Engineer: The target is a coiled coil domain-containing protein from Rhodobacterales: MDKETYQKKLHAQLDQWKAEIDKLQAQSREASADMQIKYQDQIKELREKRAEMAAEYDKIEAASIEAWKDFKTGADEAWDNMSKAMKSAWGRFG

The starting binder is: ESVFEKAKRILREAAEEPDGSFETFARKVSEAAKEIESREDLIEFFFVALELFLEIAKRKKKEAQ

Backbone model:
Amino acid sequence: MDKETYQKKLHAQLDQWKAEIDKLQAQSREASADMQIKYQDQIKELREKRAEMAAEYDKIEAASIEAWKDFKTGADEAWDNMSKAMKSAWGRFG
Amino acid sequence: ESVFEKAKRILREAAEEPDGSFETFARKVSEAAKEIESREDLIEFFFVALELFLEIAKRKKKEAQ
């Protein structure tokens, strides 16, 4: 697998992370005004951290791909589990 | 300490483990989420969980380099 193709897979992972951050932001709009102010700072922090990861993914060297495969596999599995937990938990509140 | 504050502390401790795994962290998130009984607490809980997940990711990508 070449570097460019693998970078695309990593960016697809970041798209999944963005989607969940956007969902959480949408959920937070139902909160009180004071809590919305707090959540705005948290959302900004999440987006900045995701952007930092995007910059690192663009720097991946071909020699590093095998190590990045282990990272991506672990992150994808954990993210999937967390996303399912979020969906199930939100379902309890309708 | 409330159930909610305990849940956040457990996640922070898991994220601070130098050799902690994504799998262990995700499992703790899933288990703790079942205990959260209010919508506002759940919102904050998942903000904390996502933030800590990304911090683990940042640490682990350094190890991959």
């Amino acid at each position: 697998m070449d570097k460019e193709t693998y970078q695309k897979k990593l960016h697809a992972q970041l798209d999944q992370w963005k989607a969940e951050i956007d969902k959480l932001q949408a959920q937070s709009r139902e909160a009180s005004a004071d809590m919305q102010i707090k959540y705005q700072d948290q959302i900004k922090e999440l987006r900045e951290k995701r952007a930092e990861m995007a910059a690192e993914y663009d720097k991946i060297e071909a020699a590093s791909i095998e190590a990045w495969k282990d990272f991506k596999t672990g992150a994808d599995e954990a993210w999937d589990n967390m996303s399912k937990a979020m969906k199930s938990a939100w379902g309890r509140f309708g | 300490e409330s159930v909610f504050e305990k849940a956040k502390r457990i996640l922070r401790e898991a994220a601070e483990e130098p050799d902690g795994s994504f799998e262990t962290f995700a499992r703790k998130v899933s288990e703790a989420a079942k205990e959260i009984e209010s919508r506002e607490d759940l919102i904050e809980f998942f903000f904390v969980a996502l933030e800590l997940f990304l911090e683990i990711a940042k640490r682990k990508k350094k190890e991959a380099q």

Analyst: All structures and binding effects here are computed predictions, and none is a measurement.

Engineer: The first candidate is I43F. Binder I43, in helix 3, rests against target S28, Y39 and W90. What happens to binding?

Analyst: Predicted binding decreases. The ring keeps those partners and adds target Q27, but binder F47 loses target S28, binder L54 loses target L46, and binder E51 loses its salt bridge to target K49. The extra bulk probably unsettles the helix's fit.

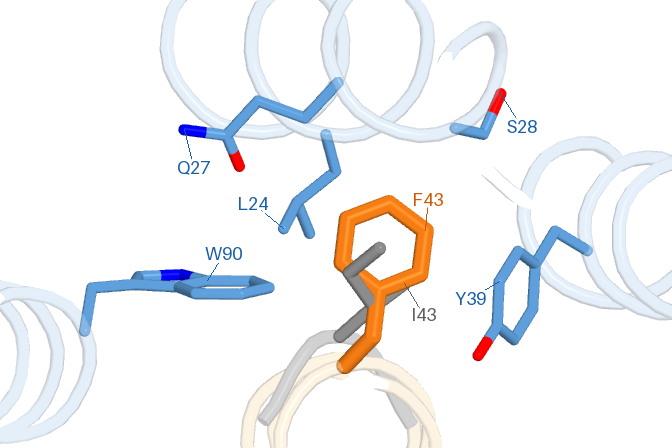
I43F with target L24, Q27, S28, Y39 and W90, showing the old side chain in gray, the new in orange and target residues in blue. These views use one predicted model apiece and draw its polar contacts as dashes; only those that persist from model to model count as bonds in the text.

Engineer: Binder F22, in helix 2, lies against target F71, G74, A75 and A78. Does F22Y retain less affinity than the baseline?

Analyst: Yes, it is predicted to retain less. Tyrosine touches the same residues, while binder A57 loses target M53. The contacts explain little, though a hydroxyl may suit this nonpolar patch poorly.

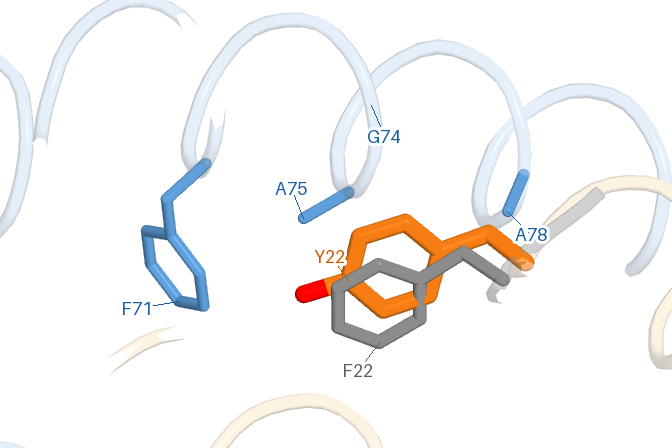
F22Y with target F71, G74, A75 and A78.

Engineer: Binder S30, in helix 2, only grazes target A85. Does S30V loosen the binder's hold?

Analyst: No, the modelled hold becomes firmer, and S30V joins the baseline. Valine sits against target N81 and A85, probably filling space that the small, polar serine leaves open.

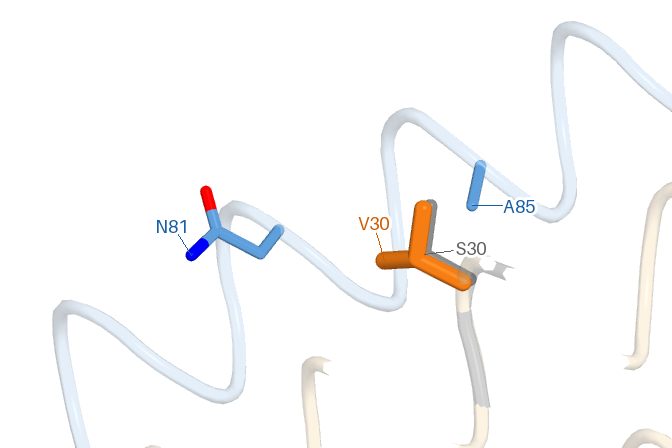
S30V with target N81 and A85.

Engineer: Binder A26, a turn earlier, contacts target A78. Can I order A26I without losing binding?

Analyst: No, binding is expected to drop. Isoleucine reaches target A78, N81 and M82. Despite some gains elsewhere, binder F25 and V29 lose target M82, and binder V30 loses target N81. The branched side chain seems to crowd out its neighbours.

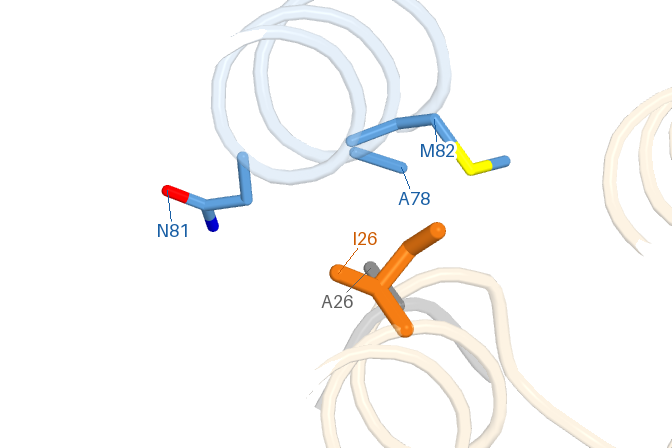
A26I with target A78, N81 and M82.

Engineer: Binder Q65, at the chain's end, hydrogen-bonds to target E56. Is Q65I a weaker or stronger partner?

Analyst: Weaker, by prediction. Isoleucine meets target W68, but the hydrogen bond goes and binder A64 loses target A67. The new nonpolar contact apparently cannot make up for that.

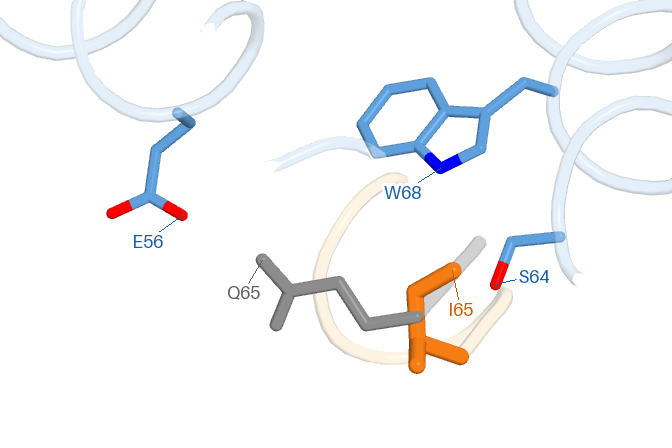
Q65I with target E56, S64 and W68.

Engineer: Binder L54, in helix 3, nestles among target W17, L46 and K49. Summarise the consequence of L54A.

Analyst: Greatly reduced predicted binding. This candidate cannot be placed reliably on the target, so its contacts are unknown. Trimming leucine to a methyl plausibly removes a hydrophobic anchor.

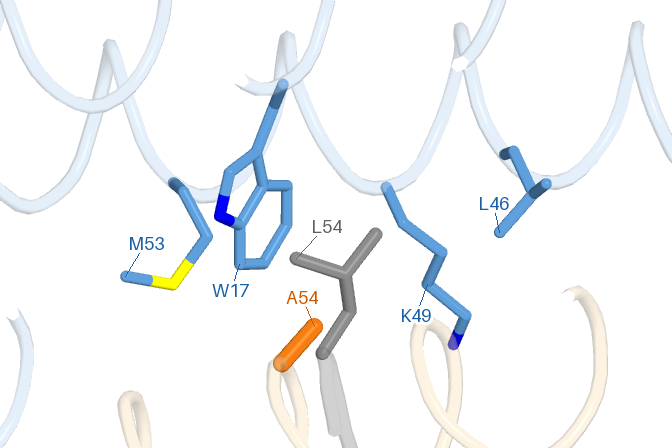
L54A with target W17, L46, K49 and M53.

Engineer: Back to binder A26, which rests on target A78. If I introduce A26T, what happens?

Analyst: Computed binding decreases. Like isoleucine, threonine adds target N81 and M82, while binder F25 loses target M82 and binder V30 loses target N81. Both replacements branch close to the backbone, which likely suits neither the tight space nor the helix.

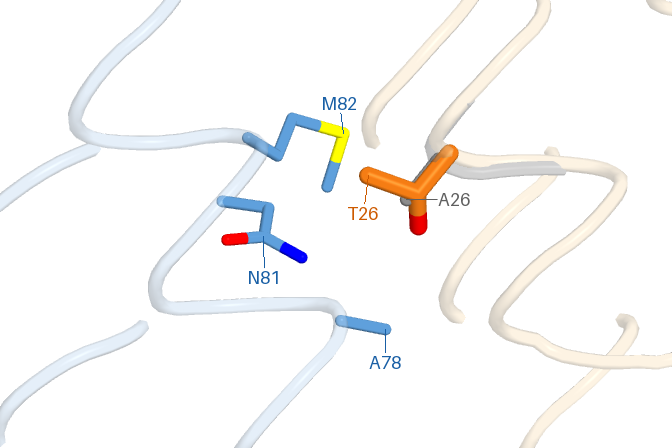
A26T with target A78, N81 and M82.

Engineer: Binder F47, in helix 3, spans target L24, S28, Y39, Q42, I43 and L46. Does F47G retain less affinity than the baseline?

Analyst: Yes, far less in the prediction. Glycine hardly reaches target L46, binder L54 loses that same residue, and binder K61 loses target M53. Removing the ring probably empties a broad pocket, and glycine may also loosen the helix.

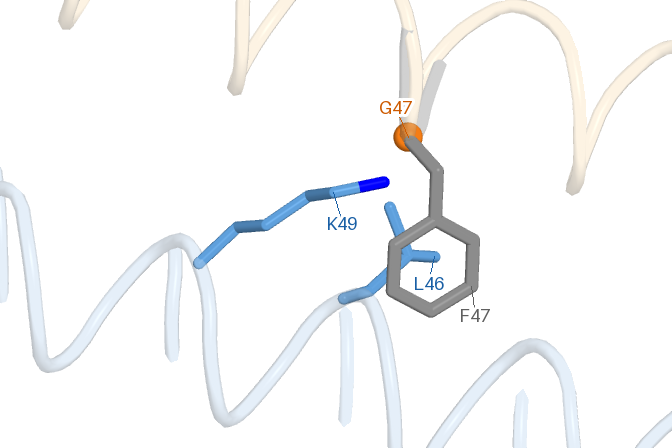
F47G with target L46 and K49, the old binder laid onto the new pose.

Engineer: Binder R39, early in helix 3, forms a salt bridge with target E30, leans on target W90 and F93, and hydrogen-bonds to the latter's backbone. Does R39E reduce the hold?

Analyst: Yes, the predicted hold is reduced. Glutamate keeps both aromatic contacts but loses the polar links and puts a negative charge near target E30. Repulsion is a likely contributor.

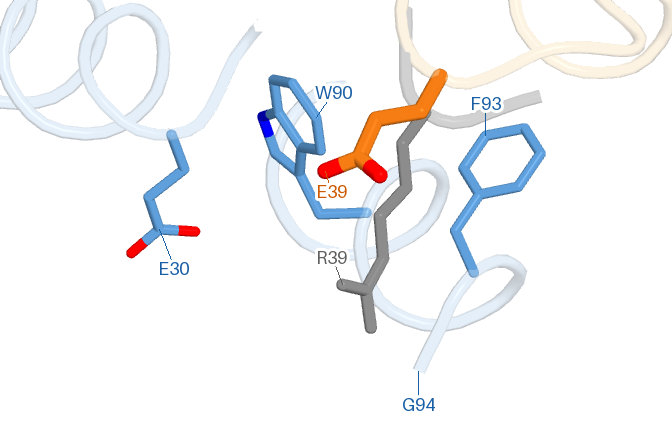
R39E with target E30, W90, F93 and G94.

Engineer: A26G removes the binder methyl that touches target A78. Can I order that swap without losing binding?

Analyst: No, expect a large drop. Glycine only brushes target A78 and N81, and binder R39 loses its hydrogen bond to target F93 while gaining one to target Q27. Together with the isoleucine and threonine results, this suggests that alanine is just big enough to fill the space while supporting the helix.

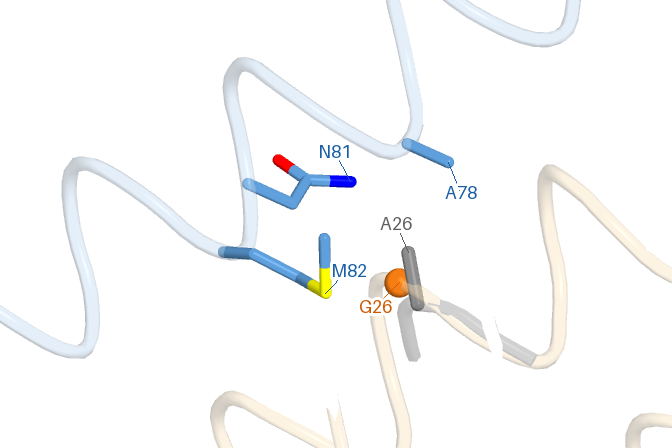
A26G with target A78, N81 and M82.

Engineer: Binder A64, at the end of helix 3, touches target A67 and W68. Is A64S a weaker or stronger partner?

Analyst: Much weaker, as modelled. Serine keeps only a faint contact with target A67, and binder K61 loses target M53. A polar hydroxyl probably sits badly against this hydrophobic surface.

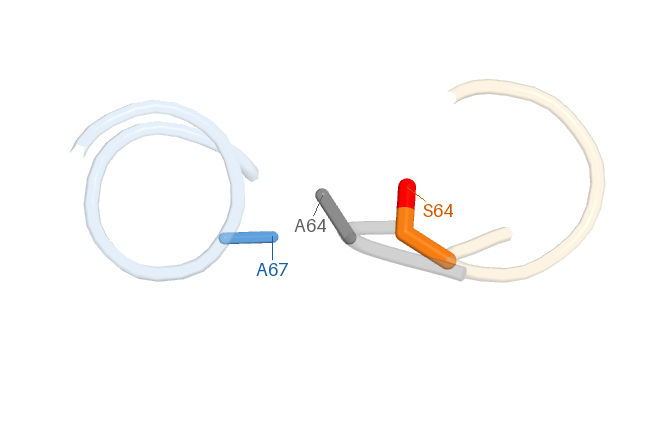
A64S with target A67, the old binder laid onto the new pose.

Engineer: Binder K61, in helix 3, lies along target M53, E56 and W68. Sum up the effect of K61A.

Analyst: Enhanced predicted binding, so the baseline becomes S30V+K61A. Alanine keeps those partners and adds target F71. Binder K62 gains a salt bridge to target E56, and binder Q65 meets target K59 and W68. Shedding the long, charged side chain may let this end of the helix settle closer.

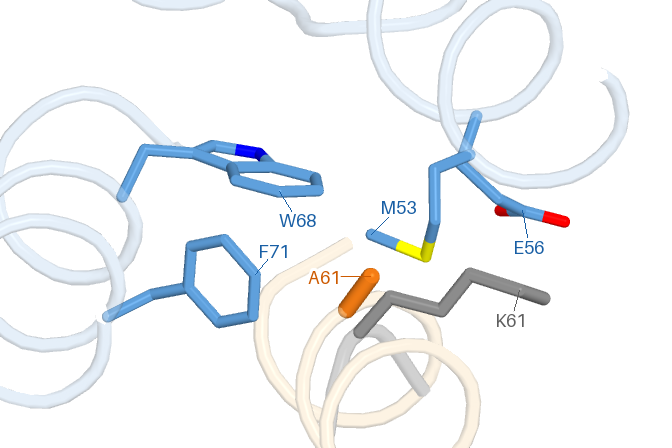
K61A with target M53, E56, W68 and F71.

Engineer: Binder F46, also in helix 3, contacts target L24 and M86. What happens to binding with F46Q?

Analyst: Predicted binding increases, and the swap is carried forward. Glutamine keeps both contacts, adds target W90, and hydrogen-bonds to target Q27 and W90. Its amide appears to satisfy polar groups that phenylalanine cannot, outweighing the lost contacts of binder E44 with target Y39 and binder Q65 with target K59.

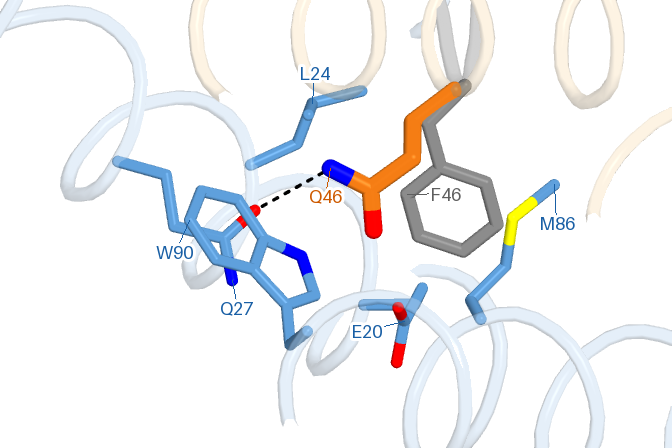
F46Q with target E20, L24, Q27, M86 and W90.

Engineer: On this baseline, binder R39 still pairs with target E30 and rests on target W90 and F93. Does R39E retain less affinity here?

Analyst: No, computed affinity is about the same, and the baseline keeps arginine. Glutamate holds the aromatic contacts, this time without sitting close to the charge of target E30, and there is no backbone hydrogen bond to lose. That may explain the difference, but neither K61A nor F46Q can be singled out as its cause.

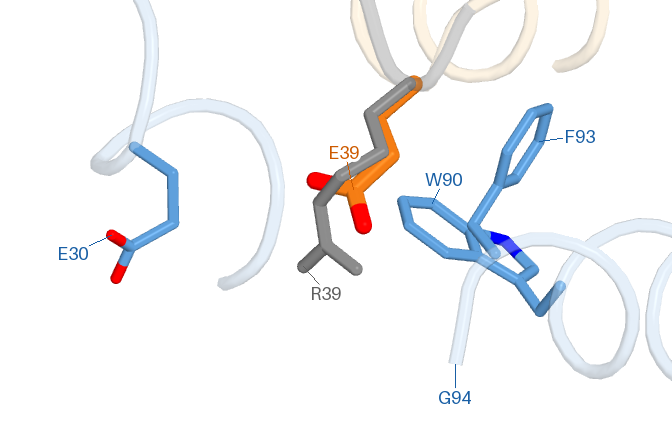
R39E with target E30, W90, F93 and G94.

Engineer: Binder Q46 touches target L24, M86 and W90, with hydrogen bonds to target Q27 and W90. Does Q46P weaken the hold?

Analyst: Yes, the modelled hold falls sharply. Proline keeps the packing but loses the hydrogen bonds. Binder K34, R39 and F47 also lose contacts with target R92, W90 and S28, respectively. Proline probably distorts the helix, spreading the damage.

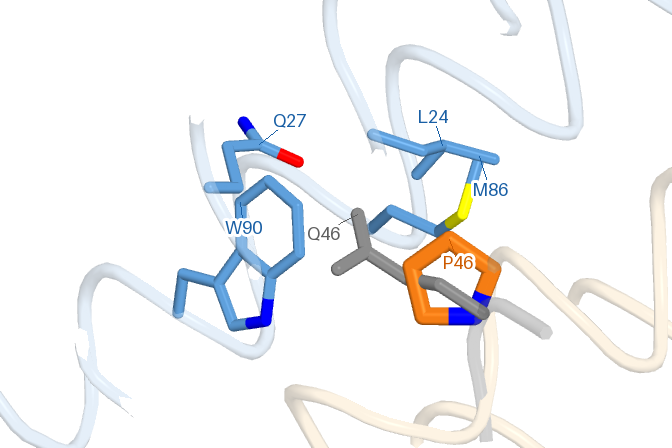
Q46P with target L24, Q27, M86 and W90.

Engineer: Binder R39 has its salt bridge to target E30 and its contacts with target W90 and F93. Can I order R39L without losing binding?

Analyst: Yes, binding is expected to hold roughly steady, and the baseline is unchanged. Leucine keeps only target W90, while binder Q65 regains target K59. The salt bridge seems dispensable in this background.

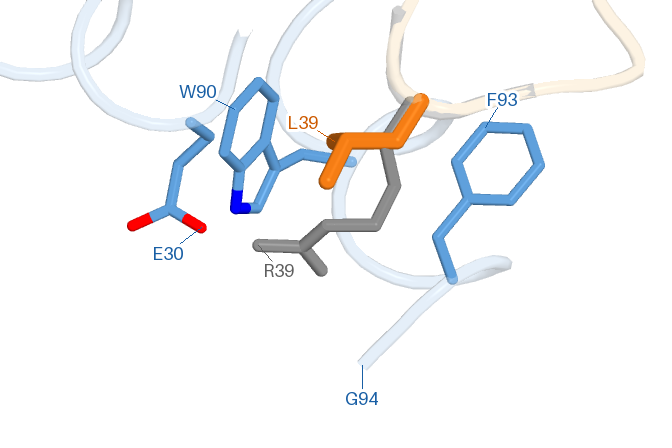
R39L with target E30, W90, F93 and G94.

Engineer: Which candidate ranks best overall?

Analyst: S30V+K61A+F46Q, which is predicted to bind far better than the start and has a confidently modelled interface. Its sequence is: ESVFEKAKRILREAAEEPDGSFETFARKVVEAAKEIESREDLIEFQFVALELFLEIAKRKAKEAQ

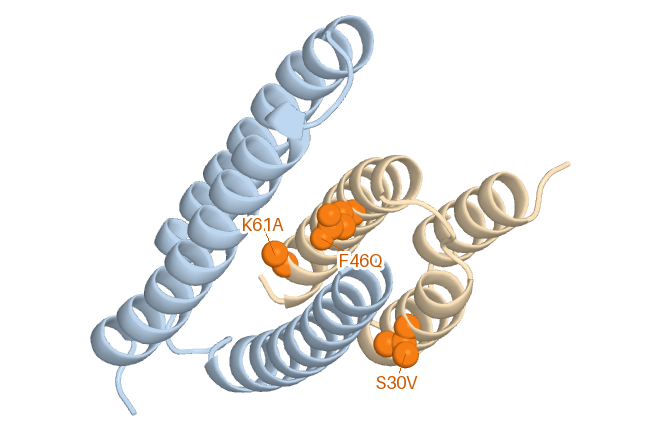
The whole final complex, with the target pale blue, the binder pale orange and side chains that differ from the start as orange spheres.

Engineer: What does this target want from a binder?

Analyst: The predictions favor large hydrophobic anchors in the middle of binder helix 3: F47 against target L24, Y39 and L46, and L54 against target W17 and L46. Where the helices seem to approach closely, they favor small nonpolar side chains, with alanine at binder positions 26, 61 and 64 and valine at 30. Glutamine suits binder position 46, bonding to target Q27 and W90, and position 65, bonding to target E56.

They disfavor extra bulk at binder positions 26 and 43, hydroxyls at 22 and 64, shrinking either anchor, and glycine or proline at the helical sites tried. Binder position 39 accepts arginine, glutamate or leucine in the best design, though a negative charge that ends up near target E30 is better avoided.